Self-Study Questions: An Antibody Fv Against a Polymerase Beta-Like Protein

The target is the polymerase, beta-like protein region protein from Microgenomates group, possibly one domain of it: MTDPVAISKKFINELTTAGIPVTKVYLYGSYAKGNAKSYSDIDICIISPNLGKDLVDEMVKLRQISRRVDDRIEALPFGIDDIDNPYDPLAAEIRRFGTQINFSH

The starting design is an antibody Fv, with VH and VL each numbered sequentially from its first residue: VH: QVQLQQPGAEVVKPGASVRLSCKASGYFFRTAIINWVKQRPGQGLEWIGNIITFKGVTNHNEKFKSKATLTADTSSSTAYMQLSSLTSDDSAVYYCARANLARWPFLYWGQGTTLTVSS VL: DVQMTQSPASLSVSVGETVTITCRASENIDKELAWYQQKQGKSPQLLVYAASKLEAGVPSRFSGSGSGTQYSLKINSLQSEDFGSYYCQHVSLRPSTFGSGTKLEIK

In silico complex, binder last:
């Protein structure tokens, strides 16, 4: 049985170890909505003051880390203000349906 | 169900430009990475470039950087590739293909547009 | 840019045989490699990602392997629907490169 919360916490630990400060994390997509299947991507939004600047470089960096945890992780890099962008439909979806992951700093 | 719809054929004259479309059905366009691939008759696959649709960020194969302009319209779930200064070397099938943020291989492909550059 | 050398260019085989197709990258690509099947007149279809992971719905007679610069696709007990062309791809957001392809033909 996939435990997306446990996977997310392991990923956050790997991000912190890699020097990426993590402010907030949202689980979104099928796992947040409760309709995930065993092969579904695990959609995780990472909010950090060190992200939201160069999408491609950040996606590459996050992927290098996430594949040490679980290759189904689809990591979305957001800066501090990106989650609140009213004109971004993906940010709006995360605000509406996302599950915030509780973790220790 | 994700589908990528492309027109079947385009016929254009040398020196002209053409804009090829790739319309996605459904929800996934916003997080899509839409890739464009060229295949000349009897030849292999050649990656042209991609667009990360919700940010409009593009990456190109250097060979195609001046040939192809990639755009996306999120309101219509459509990606576009404009090919400029067409020559007979541009005659090919052009595919669009969708990747996702985690797994960048091309999971969903359009049926391809056959472009013919002819006088 | 990473160059992908795919071999053989073509292969003539019978149903039931085992086939191996190889790709060599010009530098370490750290398993960022995919395999596609393309049947005559059709779009390519993803078979394998991350060098060795089967896409959902792909028959288990397909397997991918390799690391570093050397990668292989193996088809055990070839079926009639497996004939067509096969391409490897170095998967990247910035430069992405396909191998030249392998045409798999019925003997």

Every structure and every outcome below is computed; none has been measured in an experiment.

Does the mutation VL K53N, in CDR-L2, compromise predicted binding relative to the incumbent, meaning the best design so far (here, the starting design)?

Result: No, it is predicted to match it, and the incumbent stays. Lys53 packs against target Asp71 and forms a salt bridge with it. Asn53 has no charge and only grazes Asp71. The likely inference is that this one charge pair adds little to the predicted affinity.

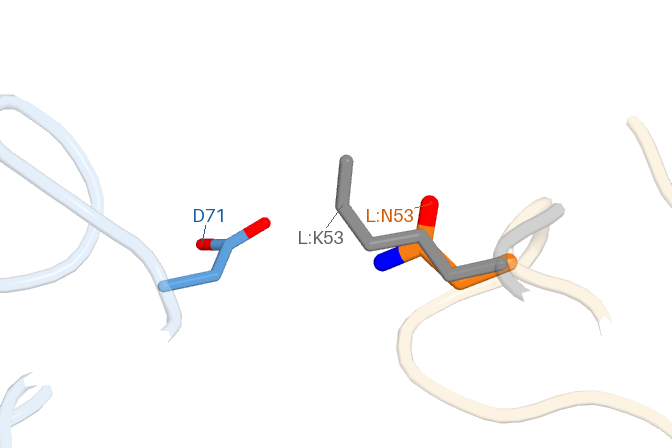
Close-up of VL K53N beside target Asp71, with the old side chain gray, the new one orange and the target residue blue. Here and below, any dashes link polar atoms that lie close in one sampled model; the text counts only contacts that most of the models share.

What do VH I52Y (CDR-H2), VH L101M (CDR-H3) and VL D30N (CDR-L1), made together, do to the binder's predicted affinity for the target?

Result: They lower it, and the incumbent stays. Before the change, Ile52 packs on target Leu55, Leu101 packs on Met59 and Glu74 and makes a backbone hydrogen bond to Glu74, and Asp30 pairs with Arg67 through a salt bridge and a backbone hydrogen bond. The variant's pose is too uncertain to read new contacts from. D30N does remove a negative charge facing an arginine, which may hurt, but the three mutations cannot be separated.

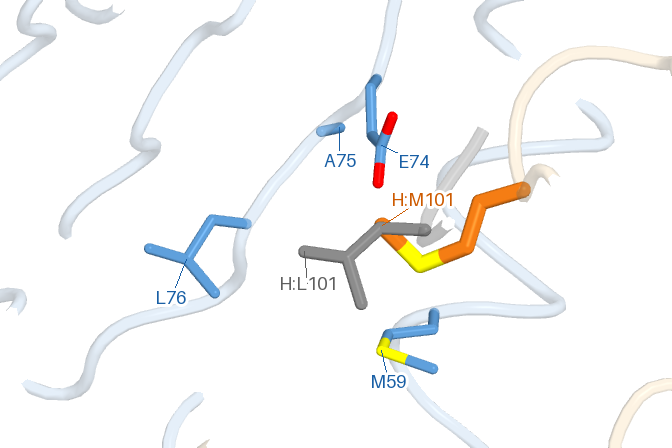
Close-up of VH L101M with target residues Met59, Glu74, Ala75 and Leu76.

With respect to the target, is the VH Y27V variant, changed in CDR-H1, predicted to be an improvement on the incumbent?

Result: No, it is roughly equal, and the incumbent stays. Tyr27 merely brushes target Glu93, and Val27 has no lasting contact. VL Lys53 also stops packing on Asp71. Since Tyr27 does so little at the interface, losing its aromatic ring probably costs little.

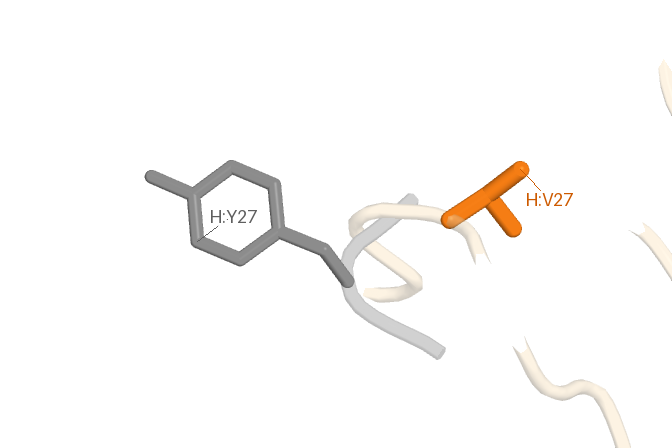
Close-up of VH Y27V, with the old binder laid onto the new pose and no target residue close enough to be drawn.

Does VL K53H compromise predicted binding relative to the incumbent?

Result: No, it is predicted to match it, and the incumbent stays. The salt bridge and packing that Lys53 has with target Asp71 give way to a marginal contact from His53. As with K53N, the inference is that a full positive charge is not essential here.

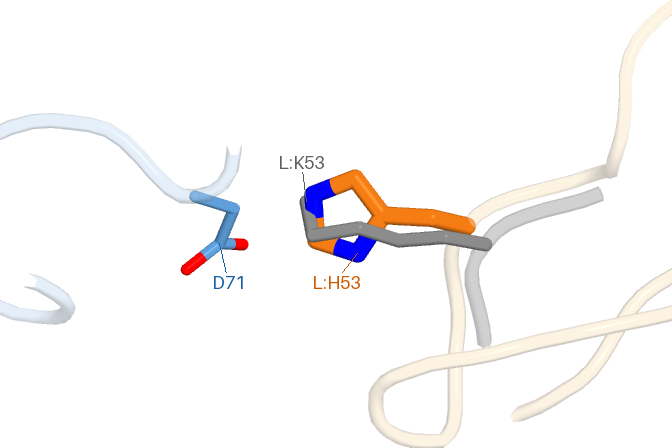
Close-up of VL K53H beside target Asp71.

What do VH I33V (CDR-H1), L101F and A102G (both CDR-H3), made together, do to the binder's predicted affinity?

Result: Nothing meaningful; it holds steady, and the incumbent stays. Ile33 makes only slight contact with target Met59, and Val33 makes no steady one. Phe101 keeps the packing on Met59 and the backbone hydrogen bond to Glu74, and trades packing on Glu74 for packing on Leu76. Gly102 keeps the backbone hydrogen bond to Arg63 but loses Ala102's packing on Glu74. VH Phe28 now packs on Glu93. One inference is that Phe101 fits because it is still hydrophobic, though gains and losses among the three could be cancelling.

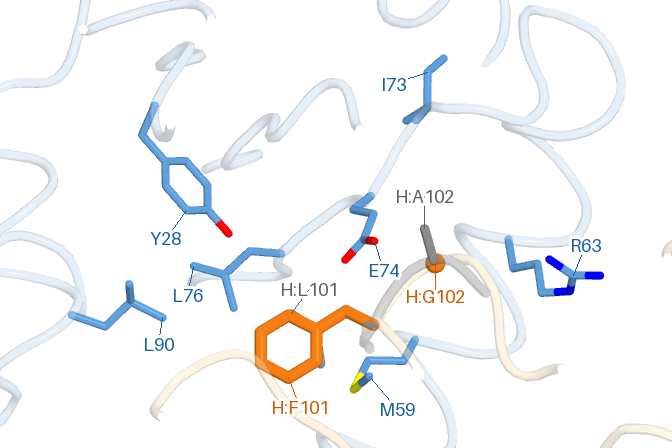
Close-up of VH L101F and A102G with target residues Tyr28, Met59, Arg63, Ile73, Glu74, Leu76 and Leu90.

With respect to the target, is the VH A102K variant, changed in CDR-H3, predicted to be an improvement on the incumbent?

Result: No, it is a step backward, and the incumbent stays. Ala102 packs on target Glu74 and makes a backbone hydrogen bond to Arg63. Lys102 loses both and gains a salt bridge with Asp43. Elsewhere in VH, Thr31 no longer packs on Leu90, Ile52 no longer packs on Leu55, and Asn100 loses its hydrogen bond to Asp41. The long side chain may be too bulky here, so that one new charge pair does not repay the lost contacts.

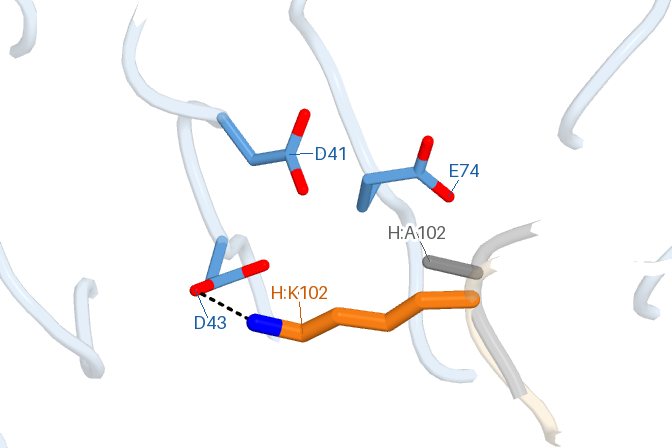
Close-up of VH A102K, with the old binder laid onto the new pose, and target residues Asp41, Asp43 and Glu74.

Do VH T31I (CDR-H1), VH N100Y (CDR-H3) and VL L93F (CDR-L3), made together, compromise predicted binding relative to the incumbent?

Result: Yes, they compromise it, and the incumbent stays. Before the change, Thr31 packs on target Leu90, Asn100 packs on Glu74 and hydrogen-bonds to Asp41, and Leu93 packs on Val56 and Met59. The variant's pose is not reliable enough to show what replaces these contacts. All three new side chains are larger, so crowding is possible, but no single mutation can be blamed.

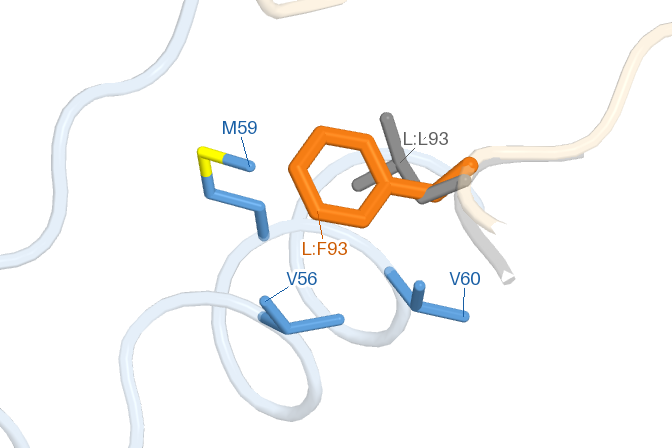
Close-up of VL L93F with target residues Val56, Met59 and Val60.

What does VL Y49L, a framework mutation, do to the binder's predicted affinity?

Result: Nothing meaningful; it holds steady, and the incumbent stays. Tyr49 is only marginally in contact with target Asp71, and Leu49 makes no steady contact. VL Asp30 also loses its backbone hydrogen bond to Arg67. Position 49 probably lies too far out for its side chain to matter much.

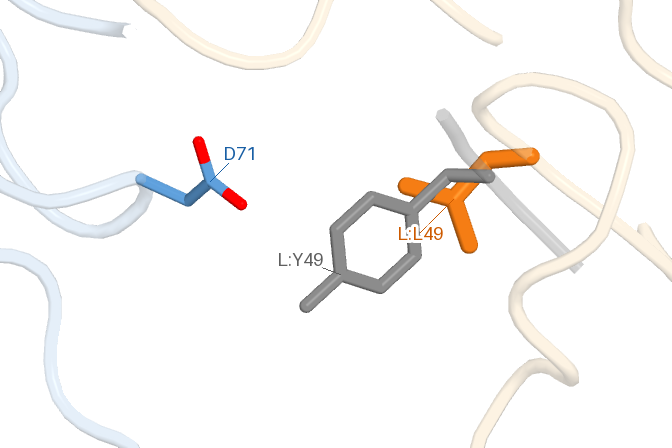
Close-up of VL Y49L beside target Asp71.

With respect to the target, is the VH N59E variant, changed in CDR-H2, predicted to be an improvement on the incumbent?

Result: No, it is roughly equal, and the incumbent stays. Asn59 just reaches target Val56, while Glu59 has no steady contact. The added negative charge finds no partner on the target, which may be why it brings no benefit.

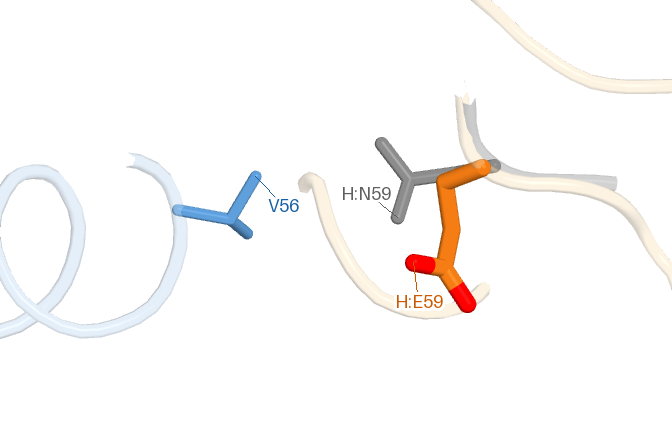
Close-up of VH N59E beside target Val56.

Does VL Y49K compromise predicted binding relative to the incumbent?

Result: No, it is predicted to match it, and the incumbent stays. Tyr49's faint contact with target Asp71 disappears, and Lys49 makes no steady contact despite its positive charge. VL Lys53 also stops packing on Asp71. Together with Y49L, this suggests that position 49 tolerates quite different side chains.

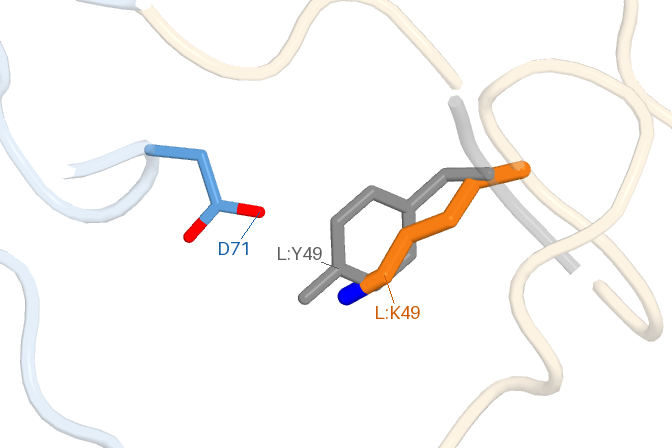
Close-up of VL Y49K beside target Asp71.

What does VH K55R, in CDR-H2, do to the binder's predicted affinity?

Result: It raises it, and this variant becomes the new incumbent. Lys55 packs on target Leu55. Arg55 keeps that packing and adds salt bridges with Asp82 and Asp88. VH Phe54 also begins to pack on Asp88, while VL Lys53 loses its packing on Asp71. The likely reason is charge: a positive side chain now engages two acidic residues.

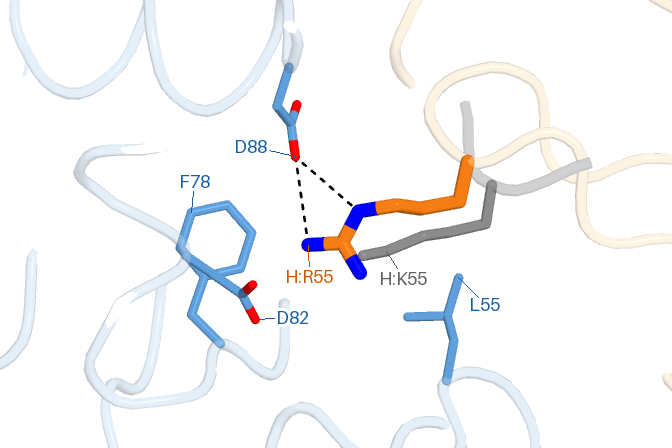
Close-up of VH K55R with target residues Leu55, Phe78, Asp82 and Asp88.

With respect to the target, is the VH A102G variant, now without other new mutations, predicted to be an improvement on the incumbent?

Result: Yes, an improvement, and it becomes the new incumbent. Gly102 keeps the backbone hydrogen bond to target Arg63 but gives up Ala102's packing on Glu74. VH Asn100 gains a hydrogen bond to Glu74, while Leu101 stops packing on that residue. The smaller residue may leave its neighbours more room, although the contact changes are mixed.

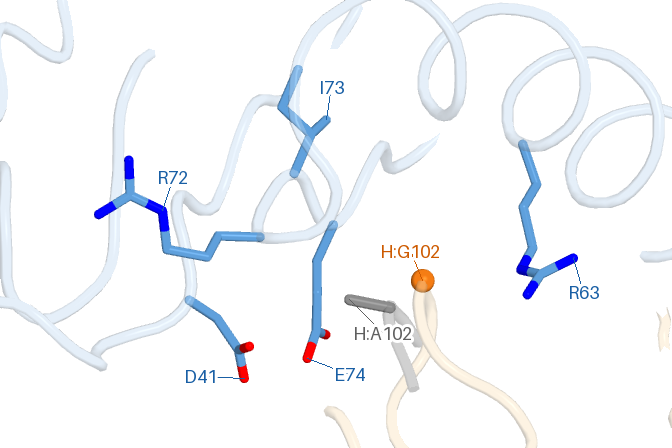
Close-up of VH A102G with target residues Asp41, Arg63, Arg72, Ile73 and Glu74.

Do VH R30G (CDR-H1), VH R103K (CDR-H3) and VL E55A (CDR-L2), made together, compromise predicted binding relative to the incumbent?

Result: No, they are predicted to be a large improvement, and this variant becomes the new incumbent. Arg30 packs on target Pro89 and pairs with Glu93, but sits near the like charge of Lys33; Gly30 only skims Leu90. Arg103 has slight contact with Arg63 and Asp71, whereas Lys103 forms a salt bridge with Asp41, packs on Glu74 and hydrogen-bonds through its side chain to the backbone of Asp71. VL residue 55 has no steady contact before or after. VH Phe28 now packs on Leu90 and Glu93, and Phe54 on Phe78. Against this, Val57 loses packing on Leu55 and Leu101 its backbone hydrogen bond to Glu74. Lys103's new charge pair may help, but the gain belongs to the set.

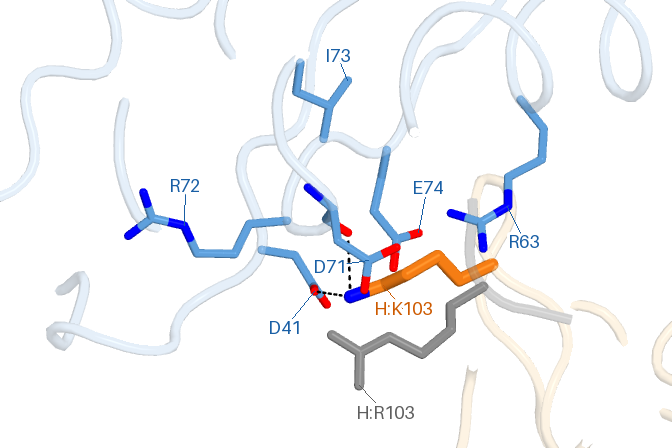
Close-up of VH R103K with target residues Asp41, Arg63, Asp71, Arg72, Ile73 and Glu74.

What do VH R55H (CDR-H2), VH K103N (CDR-H3) and VL R94E (CDR-L3), made together, do to the binder's predicted affinity?

Result: They lower it by a large margin, and the incumbent stays. Arg55 pairs with target Asp82 and Asp88, Lys103 with Asp41, and Arg94 with Asp57 while packing on Val56. The variant has no trustworthy pose. All three mutations weaken, remove or reverse a positive charge facing acidic residues, a plausible cause of the drop, though their shares are unknown.

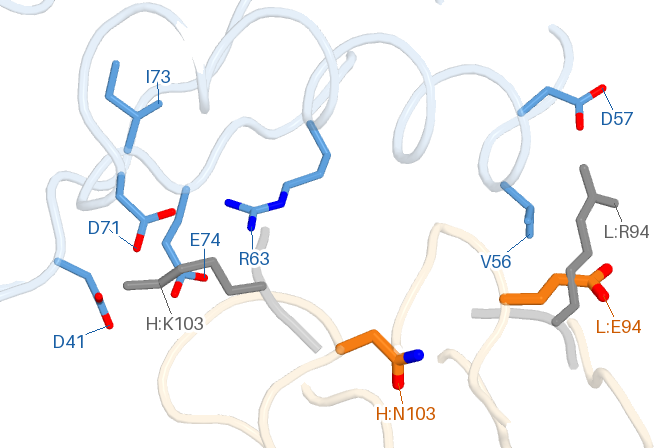
Close-up of VH K103N and VL R94E, with the variant laid onto the earlier design's pose, and target residues Asp41, Val56, Asp57, Arg63, Asp71, Ile73 and Glu74.

With respect to the target, is the VH L101H variant, changed in CDR-H3, predicted to be an improvement on the incumbent?

Result: No, a step backward, and the incumbent stays. Leu101 packs on target Met59. His101 gives that up, hydrogen-bonds to Tyr28 and packs on Glu74 and Leu76. VH Phe54 loses its packing on Phe78 and Asp88. A more polar side chain probably suits the spot beside Met59 less well than a hydrophobic one.

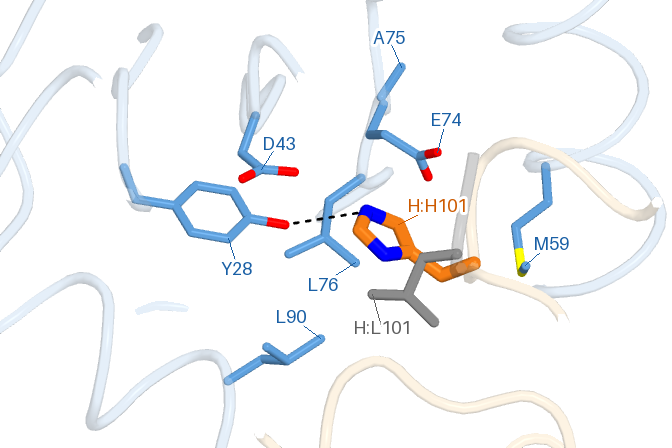
Close-up of VH L101H with target residues Tyr28, Asp43, Met59, Glu74, Ala75, Leu76 and Leu90.

Does VH G102N, in CDR-H3, compromise predicted binding relative to the incumbent?

Result: Yes, it compromises it badly, and the incumbent stays. Gly102 makes a backbone hydrogen bond to target Glu74. Asn102 makes one to Arg63 instead, packs on Arg63 and Glu74, and hydrogen-bonds through its side chain to Ser66 and to the backbone of Ile73. VH Leu101 gains a backbone hydrogen bond to Glu74 and packing on Leu76, while VL Asp30 loses its backbone hydrogen bond to Arg67. These contacts do not explain so large a drop; the extra bulk may carry a cost they do not show.

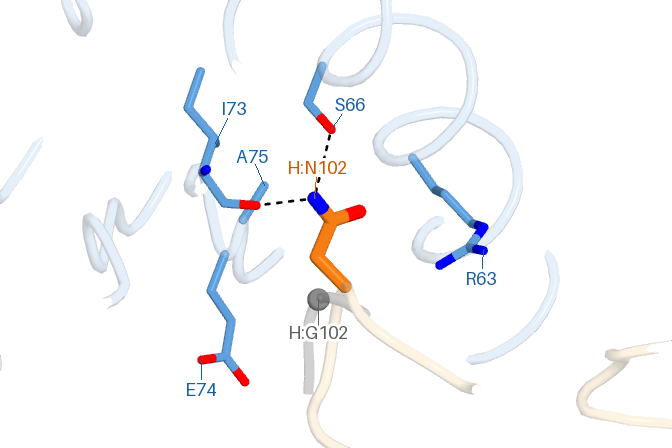
Close-up of VH G102N with target residues Arg63, Ser66, Ile73, Glu74 and Ala75.

The best design overall carries VH R30G, K55R, A102G and R103K with VL E55A, and is predicted to be far better than the starting design: VH: QVQLQQPGAEVVKPGASVRLSCKASGYFFGTAIINWVKQRPGQGLEWIGNIITFRGVTNHNEKFKSKATLTADTSSSTAYMQLSSLTSDDSAVYYCARANLGKWPFLYWGQGTTLTVSS VL: DVQMTQSPASLSVSVGETVTITCRASENIDKELAWYQQKQGKSPQLLVYAASKLAAGVPSRFSGSGSGTQYSLKINSLQSEDFGSYYCQHVSLRPSTFGSGTKLEIK

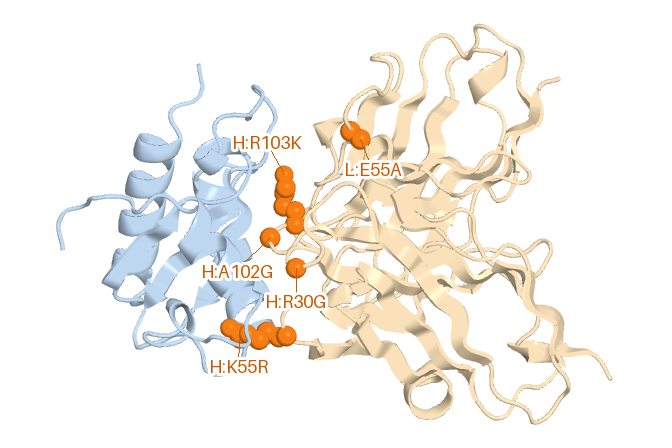
The whole final complex, with the target pale blue, the binder pale orange, and the side chains that differ from the start shown as orange spheres.

What does this target want from a binder? The predictions favor hydrophobic side chains over its greasy patches: VH Phe54 across Leu55, Leu76, Phe78 and Leu90, VH Trp104 on Met59 and Val60, and VL Leu93 on Val56 and Met59. Phe54 and Trp104 were never varied, so their importance is inferred from contacts alone. VH 101 also favors a hydrophobic residue: Leu is best supported, Phe is tolerated in a combination, and His is worse.

Charge should complement the target. Arginine at VH 55 suits Asp82 and Asp88, the clearest single lesson here. Lysine at VH 103 and arginine at VL 94 face Asp41 and Asp57, but were tested only in combinations. VL Asp30 and Glu32 answer the target's Arg63 and Arg67; Glu32 was never varied, and D30N was tried only within a losing set.

VH 102 favors glycine, and the predictions advise against Lys or Asn there, even when they bring new contacts. VL 53, VL 49, VH 27 and VH 59 tolerate the changes tried, so they offer freedom but little predicted gain. Avoid stripping positive charge from the side chains that face the target's acids, and do not judge a mutation by its number of new contacts alone.